Client: The target is a ribbon-helix-helix domain-containing protein from Azospirillum thermophilum, possibly just one domain of it: MEAALEFRNVRVNGRRTSMRLETQIWDALEDIARREGTDLNGLLTHLDMRRGKSSLASAARLYTLAYYRAAAEQSFPTDFERPAPIFRPQGAGHPHPHPHVHAA

My starting design is a 90-residue minibinder: MSFKISIKELLEYLKKNGMDDPKYKKYAEELIKKLGGKEEVSAREVFKALDELEEEVRKSGKSSDEGELAILSLLVPVYKYVKMKEEEAQ

Predicted starting complex, target first:
Amino acid sequence: MEAALEFRNVRVNGRRTSMRLETQIWDALEDIARREGTDLNGLLTHLDMRRGKSSLASAARLYTLAYYRAAAEQSFPTDFERPAPIFRPQGAGHPHPHPHVHAA
Amino acid sequence: MSFKISIKELLEYLKKNGMDDPKYKKYAEELIKKLGGKEEVSAREVFKALDELEEEVRKSGKSSDEGELAILSLLVPVYKYVKMKEEEAQ
């Protein structure tokens, strides 16, 4: 039996579009959005702006992995050394005060 | 406050809350095998085993999108279960 892909209509950066992701990924994204005080559309817009060459679906999967990995390390550290994540998990619902470029 | 994770209960949770997918089921069983020989383990031991499993998948040379999806599919329910047990212990 194959994993089910769930189709949803979403609003990304003001544009209506559709996405297909595994149900488990949708559930995780909704959970992350709730924890960060935002909604699914806001989270996806944030990811769309940061995804670079990756598809939005791929970015969503990688972000979800990075988010829960960081949460696990914060709550239950294991001394496992890991390279810095390519897609850094941040509070997507946290309003960024300055989108300006800064040295640092 | 110290709490422990029952290996049998963890496996049951992963079966109930996971993907109906052979790769997910394979990796869930491999995680349990890494924790084998004990009935209960610490949260640290669970996540250390998961880190080790992720590394093994990456080194196999087959860890493309399928490997990432399988590990992500385990990481989320494992974290949620362990966090739930932590909160119950407080």

How does it sit?

Consultant: Every structure and binding outcome here is computed, and none is measured. The binder's fourth helix lays L72, L75, V76 and Y79 along the target helix that carries R61, L65, Y68 and A72. Its third helix forms salt bridges, from R44 to target D79, D51 to target R82, and E54 to target R69 and R82. Binder F3, A43, F47, Y79, V82 and E86 surround F76 on a target loop.

Client: Binder E68 grazes target L62, L72 rests against target I25, R61, T64 and L65, and S73 has no stable partner. Can you tell me whether E68→I/L72→A/S73→I damages the interface?

Consultant: No, predicted binding benefits, and this becomes the baseline. I68 meets target L62 and L65, A72 keeps only target L65, and I73 reaches target Q24. Isoleucine plausibly suits those leucines better than a charged glutamate, though no single mutation can take the credit.

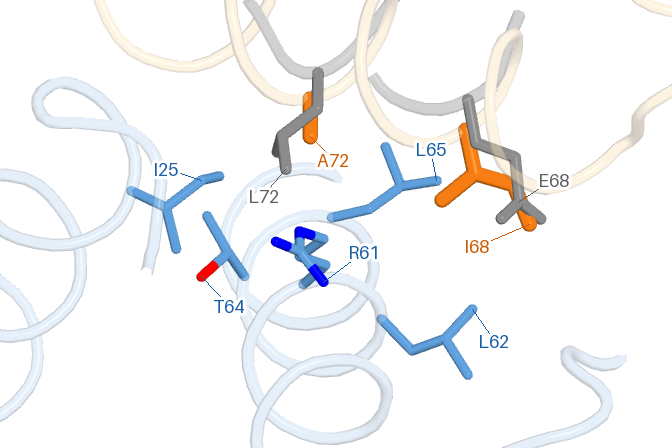
L72→A and E68→I beside target I25, R61, L62, T64 and L65, with old side chains gray, new ones orange and target residues blue. Only one of the repeated predictions is pictured each time, with dashes for its possible hydrogen bonds; the text counts only contacts that most of the models share.

Client: Binder D51 hydrogen-bonds to target T78 and pairs with R82, E55 brushes target F80, and A72 touches target L65. Is the binder improved by D51→E/E55→A/A72→H?

Consultant: It appears not; predicted binding worsens sharply. E51 keeps those partners but approaches the like charge of target E73. H72 still touches target L65, while binder I68 loses both leucines. Repulsion and crowding may each contribute.

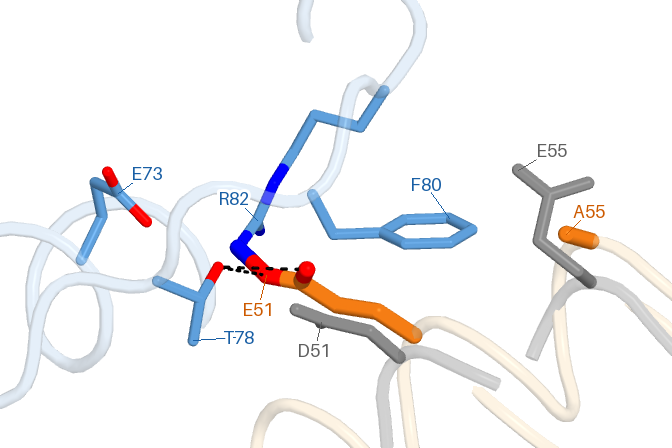
D51→E and E55→A near target E73, T78, F80 and R82.

Client: Binder K48 skims target T78, I71 contacts target L65, and L75 lies against target Y68 and R69. Is K48→Q/I71→M/L75→E expected to increase affinity?

Consultant: No; a large decrease is expected. The binder shifts, leaving Q48 unpartnered, M71 just reaching target I86, and E75 against target L65. Putting a carboxylate on that hydrophobic surface is the likeliest problem.

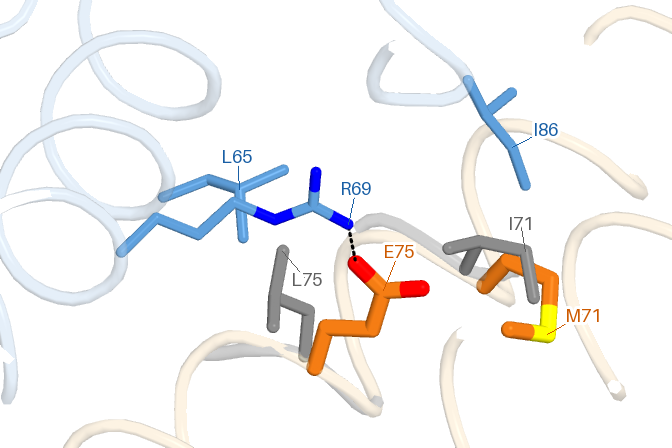
L75→E and I71→M near target L65, R69 and I86, with the old binder overlaid on the new pose.

Client: Binder D21 grazes target A3 and A4, F47 contacts target A72 and F76, and K83 also touches that F76. Does D21→S/F47→L/K83→R bind less well than the baseline?

Consultant: Yes, far less well in the prediction. No reliable pose emerges, so new contacts can't be read. Losing the aromatic ring beside target F76 is one possible cause.

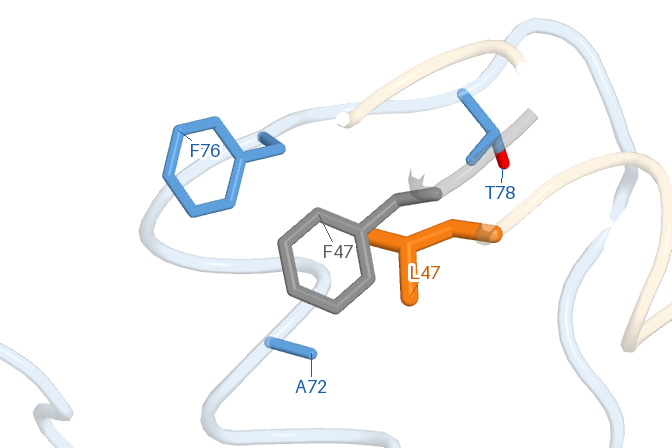
F47→L with target A72, F76 and T78.

Client: Binder D51 engages target T78, F80 and R82, while D65 and Y81 have no lasting contacts. What's the verdict on D51→L/D65→E/Y81→F?

Consultant: Favourable: predicted binding improves, and all three carry forward. L51 trades polar bonds for packing against target T78 and F80, E65 hydrogen-bonds to target S58, and F81 stays unengaged. Leucine may suit the target's aromatic loop, and glutamate's extra carbon probably supplies reach.

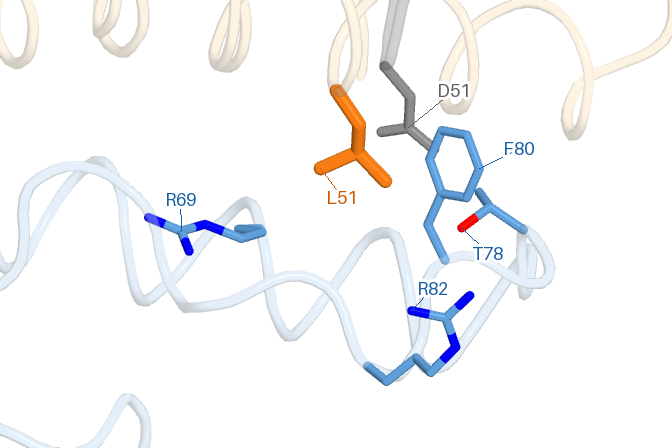
D51→L among target R69, T78, F80 and R82.

Client: Binder L69 touches target E22, I25 and R61, and V76 touches target A28 and Y68. Say we introduce L69→A/V76→T. Gain, loss, or no real change?

Consultant: A predicted gain, making this the baseline. A69 only brushes target E22 and R61, and T76 keeps target Y68. Elsewhere, binder D21 and the G18 backbone gain hydrogen bonds to target Q24. The smaller residue at 69 may let the surfaces settle differently, although the mutations aren't separated.

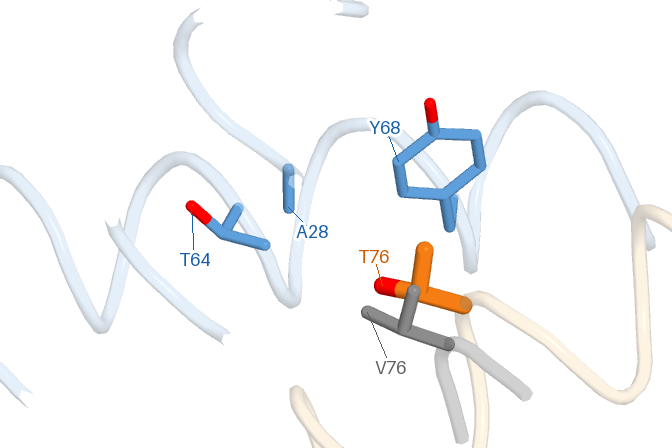
V76→T beside target A28, T64 and Y68.

Client: Binder I73 sits against target E22, Q24 and I25, and E87 has no steady partner. Does I73→V/E87→A damage the interface?

Consultant: Yes, binding is predicted to suffer. V73 keeps the same neighbours and A87 stays free, but the pose moves. Target Q24 exchanges binder G18 and D21 for the N17 backbone, and binder R58 nears the like-charged target R69. Isoleucine's extra carbon may help set the orientation.

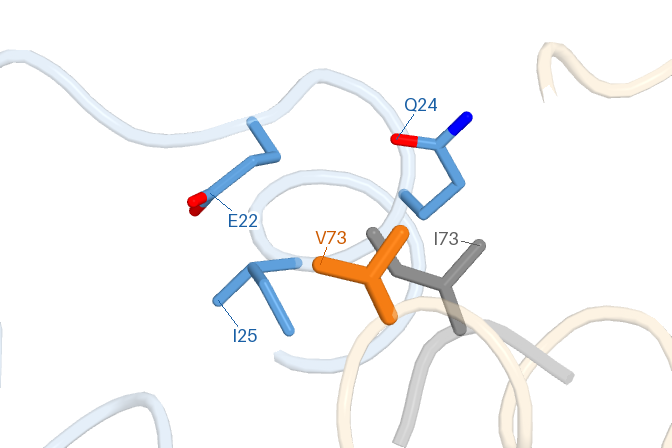
I73→V against target E22, Q24 and I25.

Client: Binder K48 skims target T78, R58 leans on target I86, and L75 contacts target Y68 and R69. Is the binder improved by K48→E/R58→Q/L75→P?

Consultant: It appears not; modelled binding is much worse, with no dependable placement. Proline lacks the backbone hydrogen a helix needs, so it probably distorts the fourth helix in the middle of the interface.

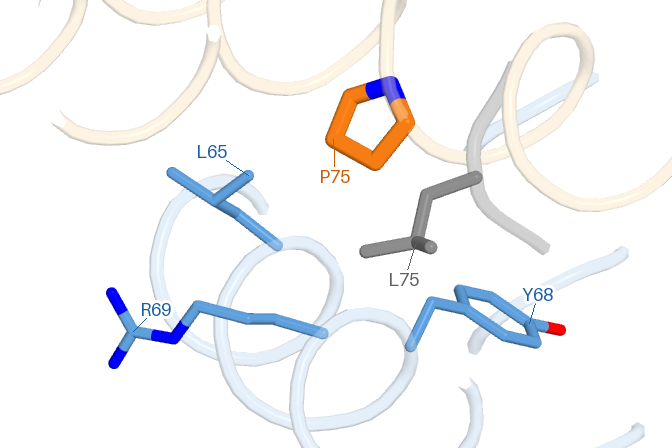
L75→P with target L65, Y68 and R69.

Client: Binder L51 contacts target T78, F80 and R82, and Y79 spans target Y68, A71, A72 and F76. Should L51→K/Y79→L increase affinity?

Consultant: No; a steep decrease is expected. K51 forms salt bridges with target E73 and D79, but L79 misses target Y68, and the hydrogen bonds to target Q24 disappear. Salt bridges, which compete with water, may not repay the lost packing.

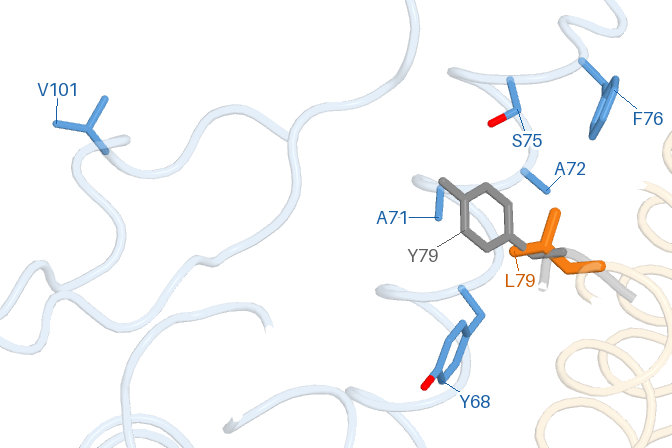
Y79→L near target Y68, A71, A72 and F76.

Client: Binder D21 hydrogen-bonds to target Q24, while E65 bonds to target S58 and pairs with R61. Does D21→K/E65→N bind less well than the baseline?

Consultant: Yes, it is predicted to bind much less well. K21 has no stable partner. N65 retains the bond to target S58 but merely touches R61. Both acids plausibly matter, one accepting a hydrogen bond and the other matching arginine's charge.

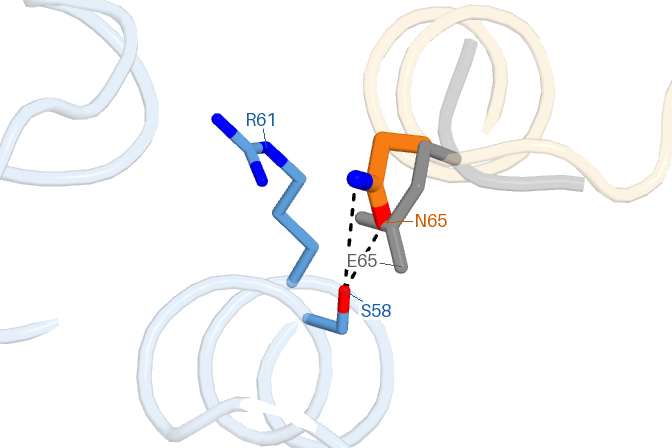
E65→N beside target S58 and R61.

Client: Binder K23 pairs with target E2, S64 grazes target F87, and E87 is unengaged. What's the verdict on K23→H/S64→D/E87→D?

Consultant: Neutral. Predicted binding is about the same, so the baseline stays. H23 lies against target M1, E2 and A3 and bonds to the M1 backbone, perhaps offsetting the lost salt bridge. Both aspartates remain peripheral.

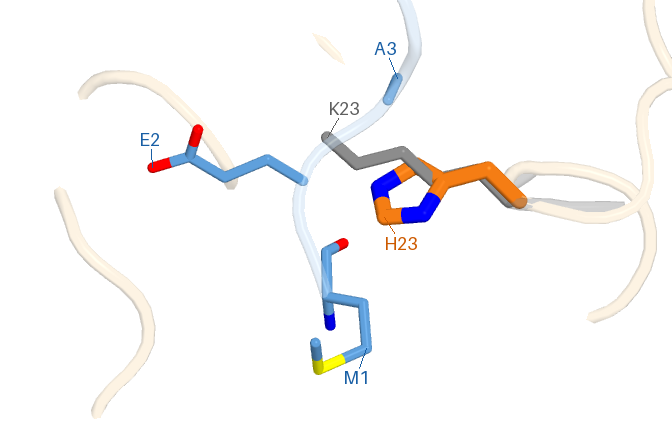
K23→H with target M1, E2 and A3.

Client: Binder D21 bonds to target Q24, E54 pairs with target R69, and R58 touches target I86. Say we make D21→Y/E54→A/R58→V. Gain, loss, or no real change?

Consultant: A large predicted loss, without a trustworthy pose. Removing a hydrogen bond and a salt bridge together could explain it, but the blame can't be divided.

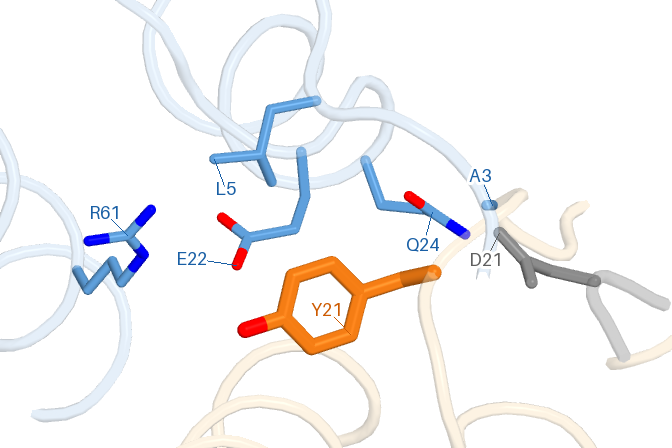
D21→Y near target A3, E22 and Q24, with the variant overlaid on the earlier design's pose.

Client: Binder A72 nestles against target T64 and L65, V82 touches target F76, and E87 is free. Can you tell me whether A72→L/V82→I/E87→A damages the interface?

Consultant: Yes, predicted binding suffers badly, and the placement becomes uncertain. Leucine fits at 72 in the starting design, so any crowding presumably depends on its since-mutated neighbours. Extra bulk at 82 could also contribute.

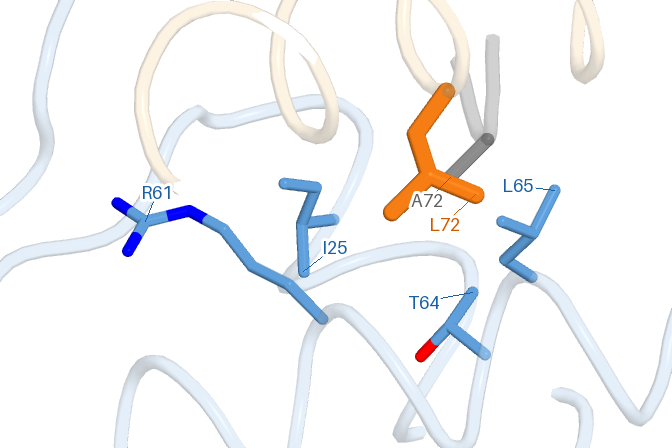
A72→L among target I25, R61, T64 and L65.

Client: Binder F3 contacts target F76, D21 bonds to target Q24, and E87 has no partner. Is the binder improved by F3→Y/D21→F/E87→D?

Consultant: It appears not; computed binding falls greatly. Y3 leaves target F76, F21 turns to target M1 and A3, and D87 stays free. E87→D also occurs in the neutral design, so suspicion falls on the added hydroxyl at 3 and the lost hydrogen bond at 21.

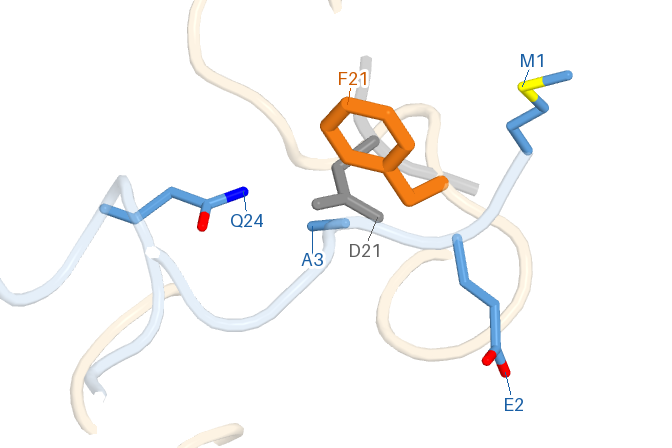
D21→F near target M1, E2, A3 and Q24.

Client: Binder F47 meets target A72 and F76, and binder A72 meets target T64 and L65. Is F47→I/A72→N expected to increase affinity?

Consultant: No; a large decrease is expected, and no convincing complex forms. Isoleucine lacks phenylalanine's flat face, while asparagine brings a larger, polar group toward a leucine. Either could spoil the fit.

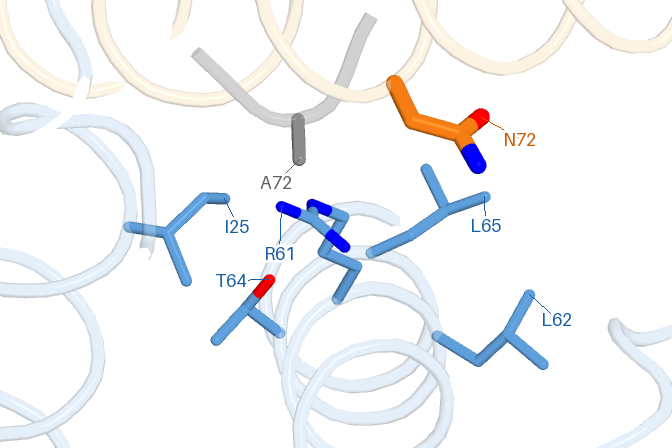
A72→N with target I25, R61, L62, T64 and L65.

Client: Binder I68 contacts target R61, L62 and F87, and Y79 spans target Y68, A71, A72 and F76. Does I68→W/Y79→F bind less well than the baseline?

Consultant: Yes, far less well, as modelled. W68 lies against target L62, L65 and I86, F79 loses target F76, and binder K80 loses its salt bridge to target D31. Tryptophan's bulk may displace the helix, though the missing hydroxyl could matter too.

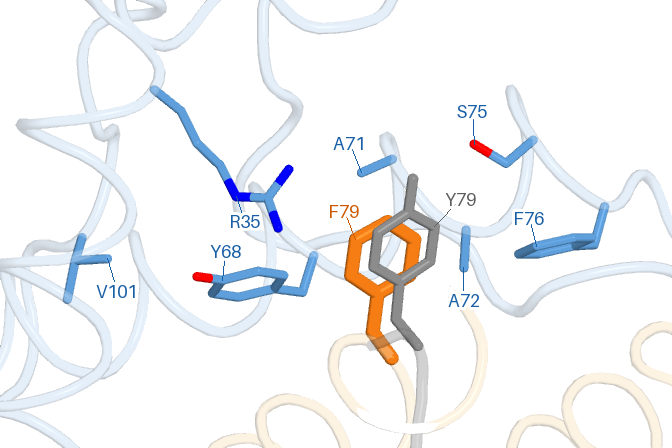
Y79→F beside target Y68, A71, A72, S75 and F76.

Client: Binder K48 brushes target T78, and E54 pairs with target R69. What's the verdict on K48→E/E54→A?

Consultant: Unfavourable, with much weaker predicted binding. Neither new residue holds a contact, and the bonds to target Q24 vanish. The lost salt bridge is the simplest explanation, but reversing the charge at 48 may also cost something.

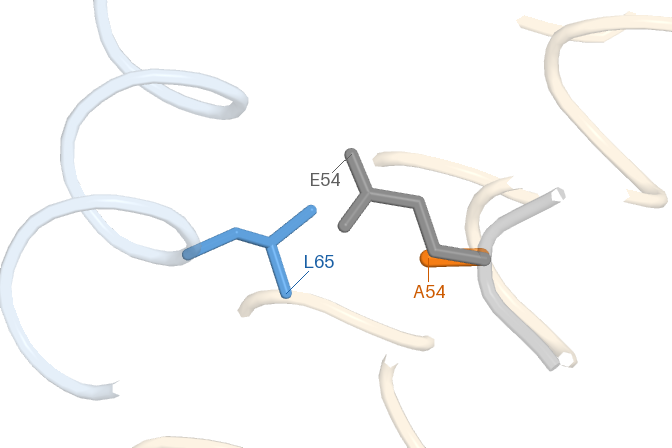
E54→A near target L65, with the old binder overlaid on the new pose.

Client: Binder K23 pairs with target E2, R44 touches target T78, and K83 touches target F76. Say we introduce K23→R/R44→L/K83→L. Gain, loss, or no real change?

Consultant: A heavy predicted loss. R23 only grazes target E2 and A3, L44 finds target F76 and F80, and L83 finds target Y68, A71 and A72. The binder shifts, losing F3's contact and the bonds to target Q24. The new leucines may pull it into a poorer alignment.

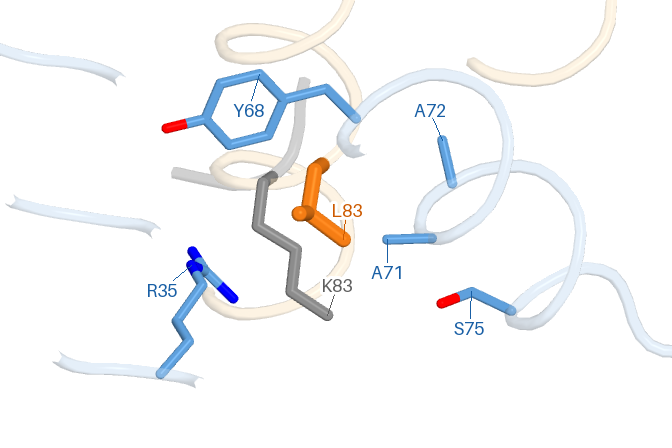
K83→L near target Y68, A71 and A72, with the old binder overlaid on the new pose.

Client: Binder E54 pairs with target R69, I73 contacts target E22, Q24 and I25, and E86 touches target F76. Does E54→D/I73→V/E86→M damage the interface?

Consultant: Yes, binding is expected to suffer greatly. All three keep their partners, so their own contacts don't explain it. As in the earlier design with V73, target Q24 swaps binder G18 and D21 for N17, suggesting that the shorter side chain disturbs this region.

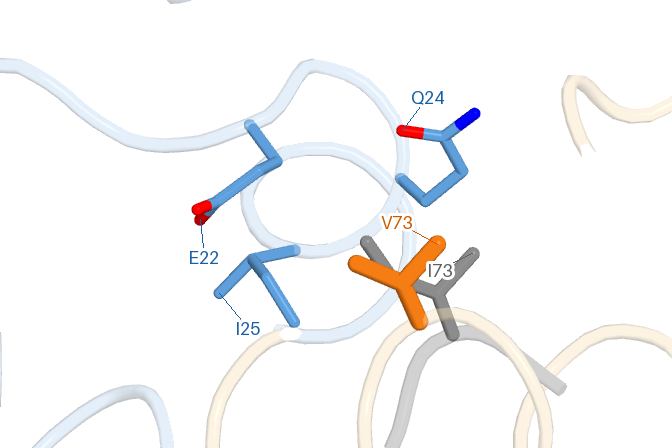
I73→V beside target E22, Q24 and I25.

Client: Which design comes out best overall?

Consultant: The one carrying D51→L/D65→E/E68→I/L69→A/L72→A/S73→I/V76→T/Y81→F. Its modelled interface is confident, and it is predicted to bind far better than the starting design.

Its sequence is: MSFKISIKELLEYLKKNGMDDPKYKKYAEELIKKLGGKEEVSAREVFKALLELEEEVRKSGKSSEEGIAAIAILLTPVYKFVKMKEEEAQ

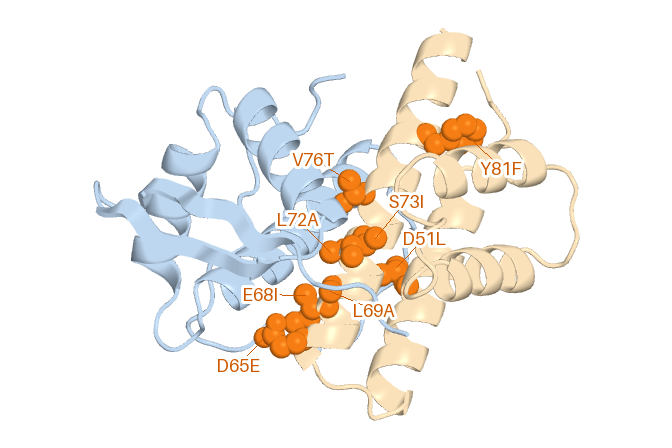
The whole final complex, with the target pale blue, the binder pale orange and side chains that differ from the start as orange spheres.

Client: So what does this target want from a binder?

Consultant: The mutations come in groups, so individual preferences are inferences. The predictions favour a hydrophobic stripe along the target helix from L62 to A72: binder I68, I71 and L75, a small alanine at 72, and tyrosine at 79. Alanine at 69 and threonine at 76 do well as a pair. On the target's loop, they favour binder aromatics F3, F47 and Y79 around F76, and leucine at 51 against F80.

Around that core they favour acids: binder E54 facing target R69, E65 facing target S58 and R61, and D21 bonding to target Q24, which binder I73 also contacts.

They argue against charge or proline at 75, larger residues at 72, replacing the rings at 47 and 79 with aliphatic side chains, shortening I73, and removing those acids. They also suggest that a new contact is a poor trade when it costs established ones, particularly the hydrogen bonds to target Q24.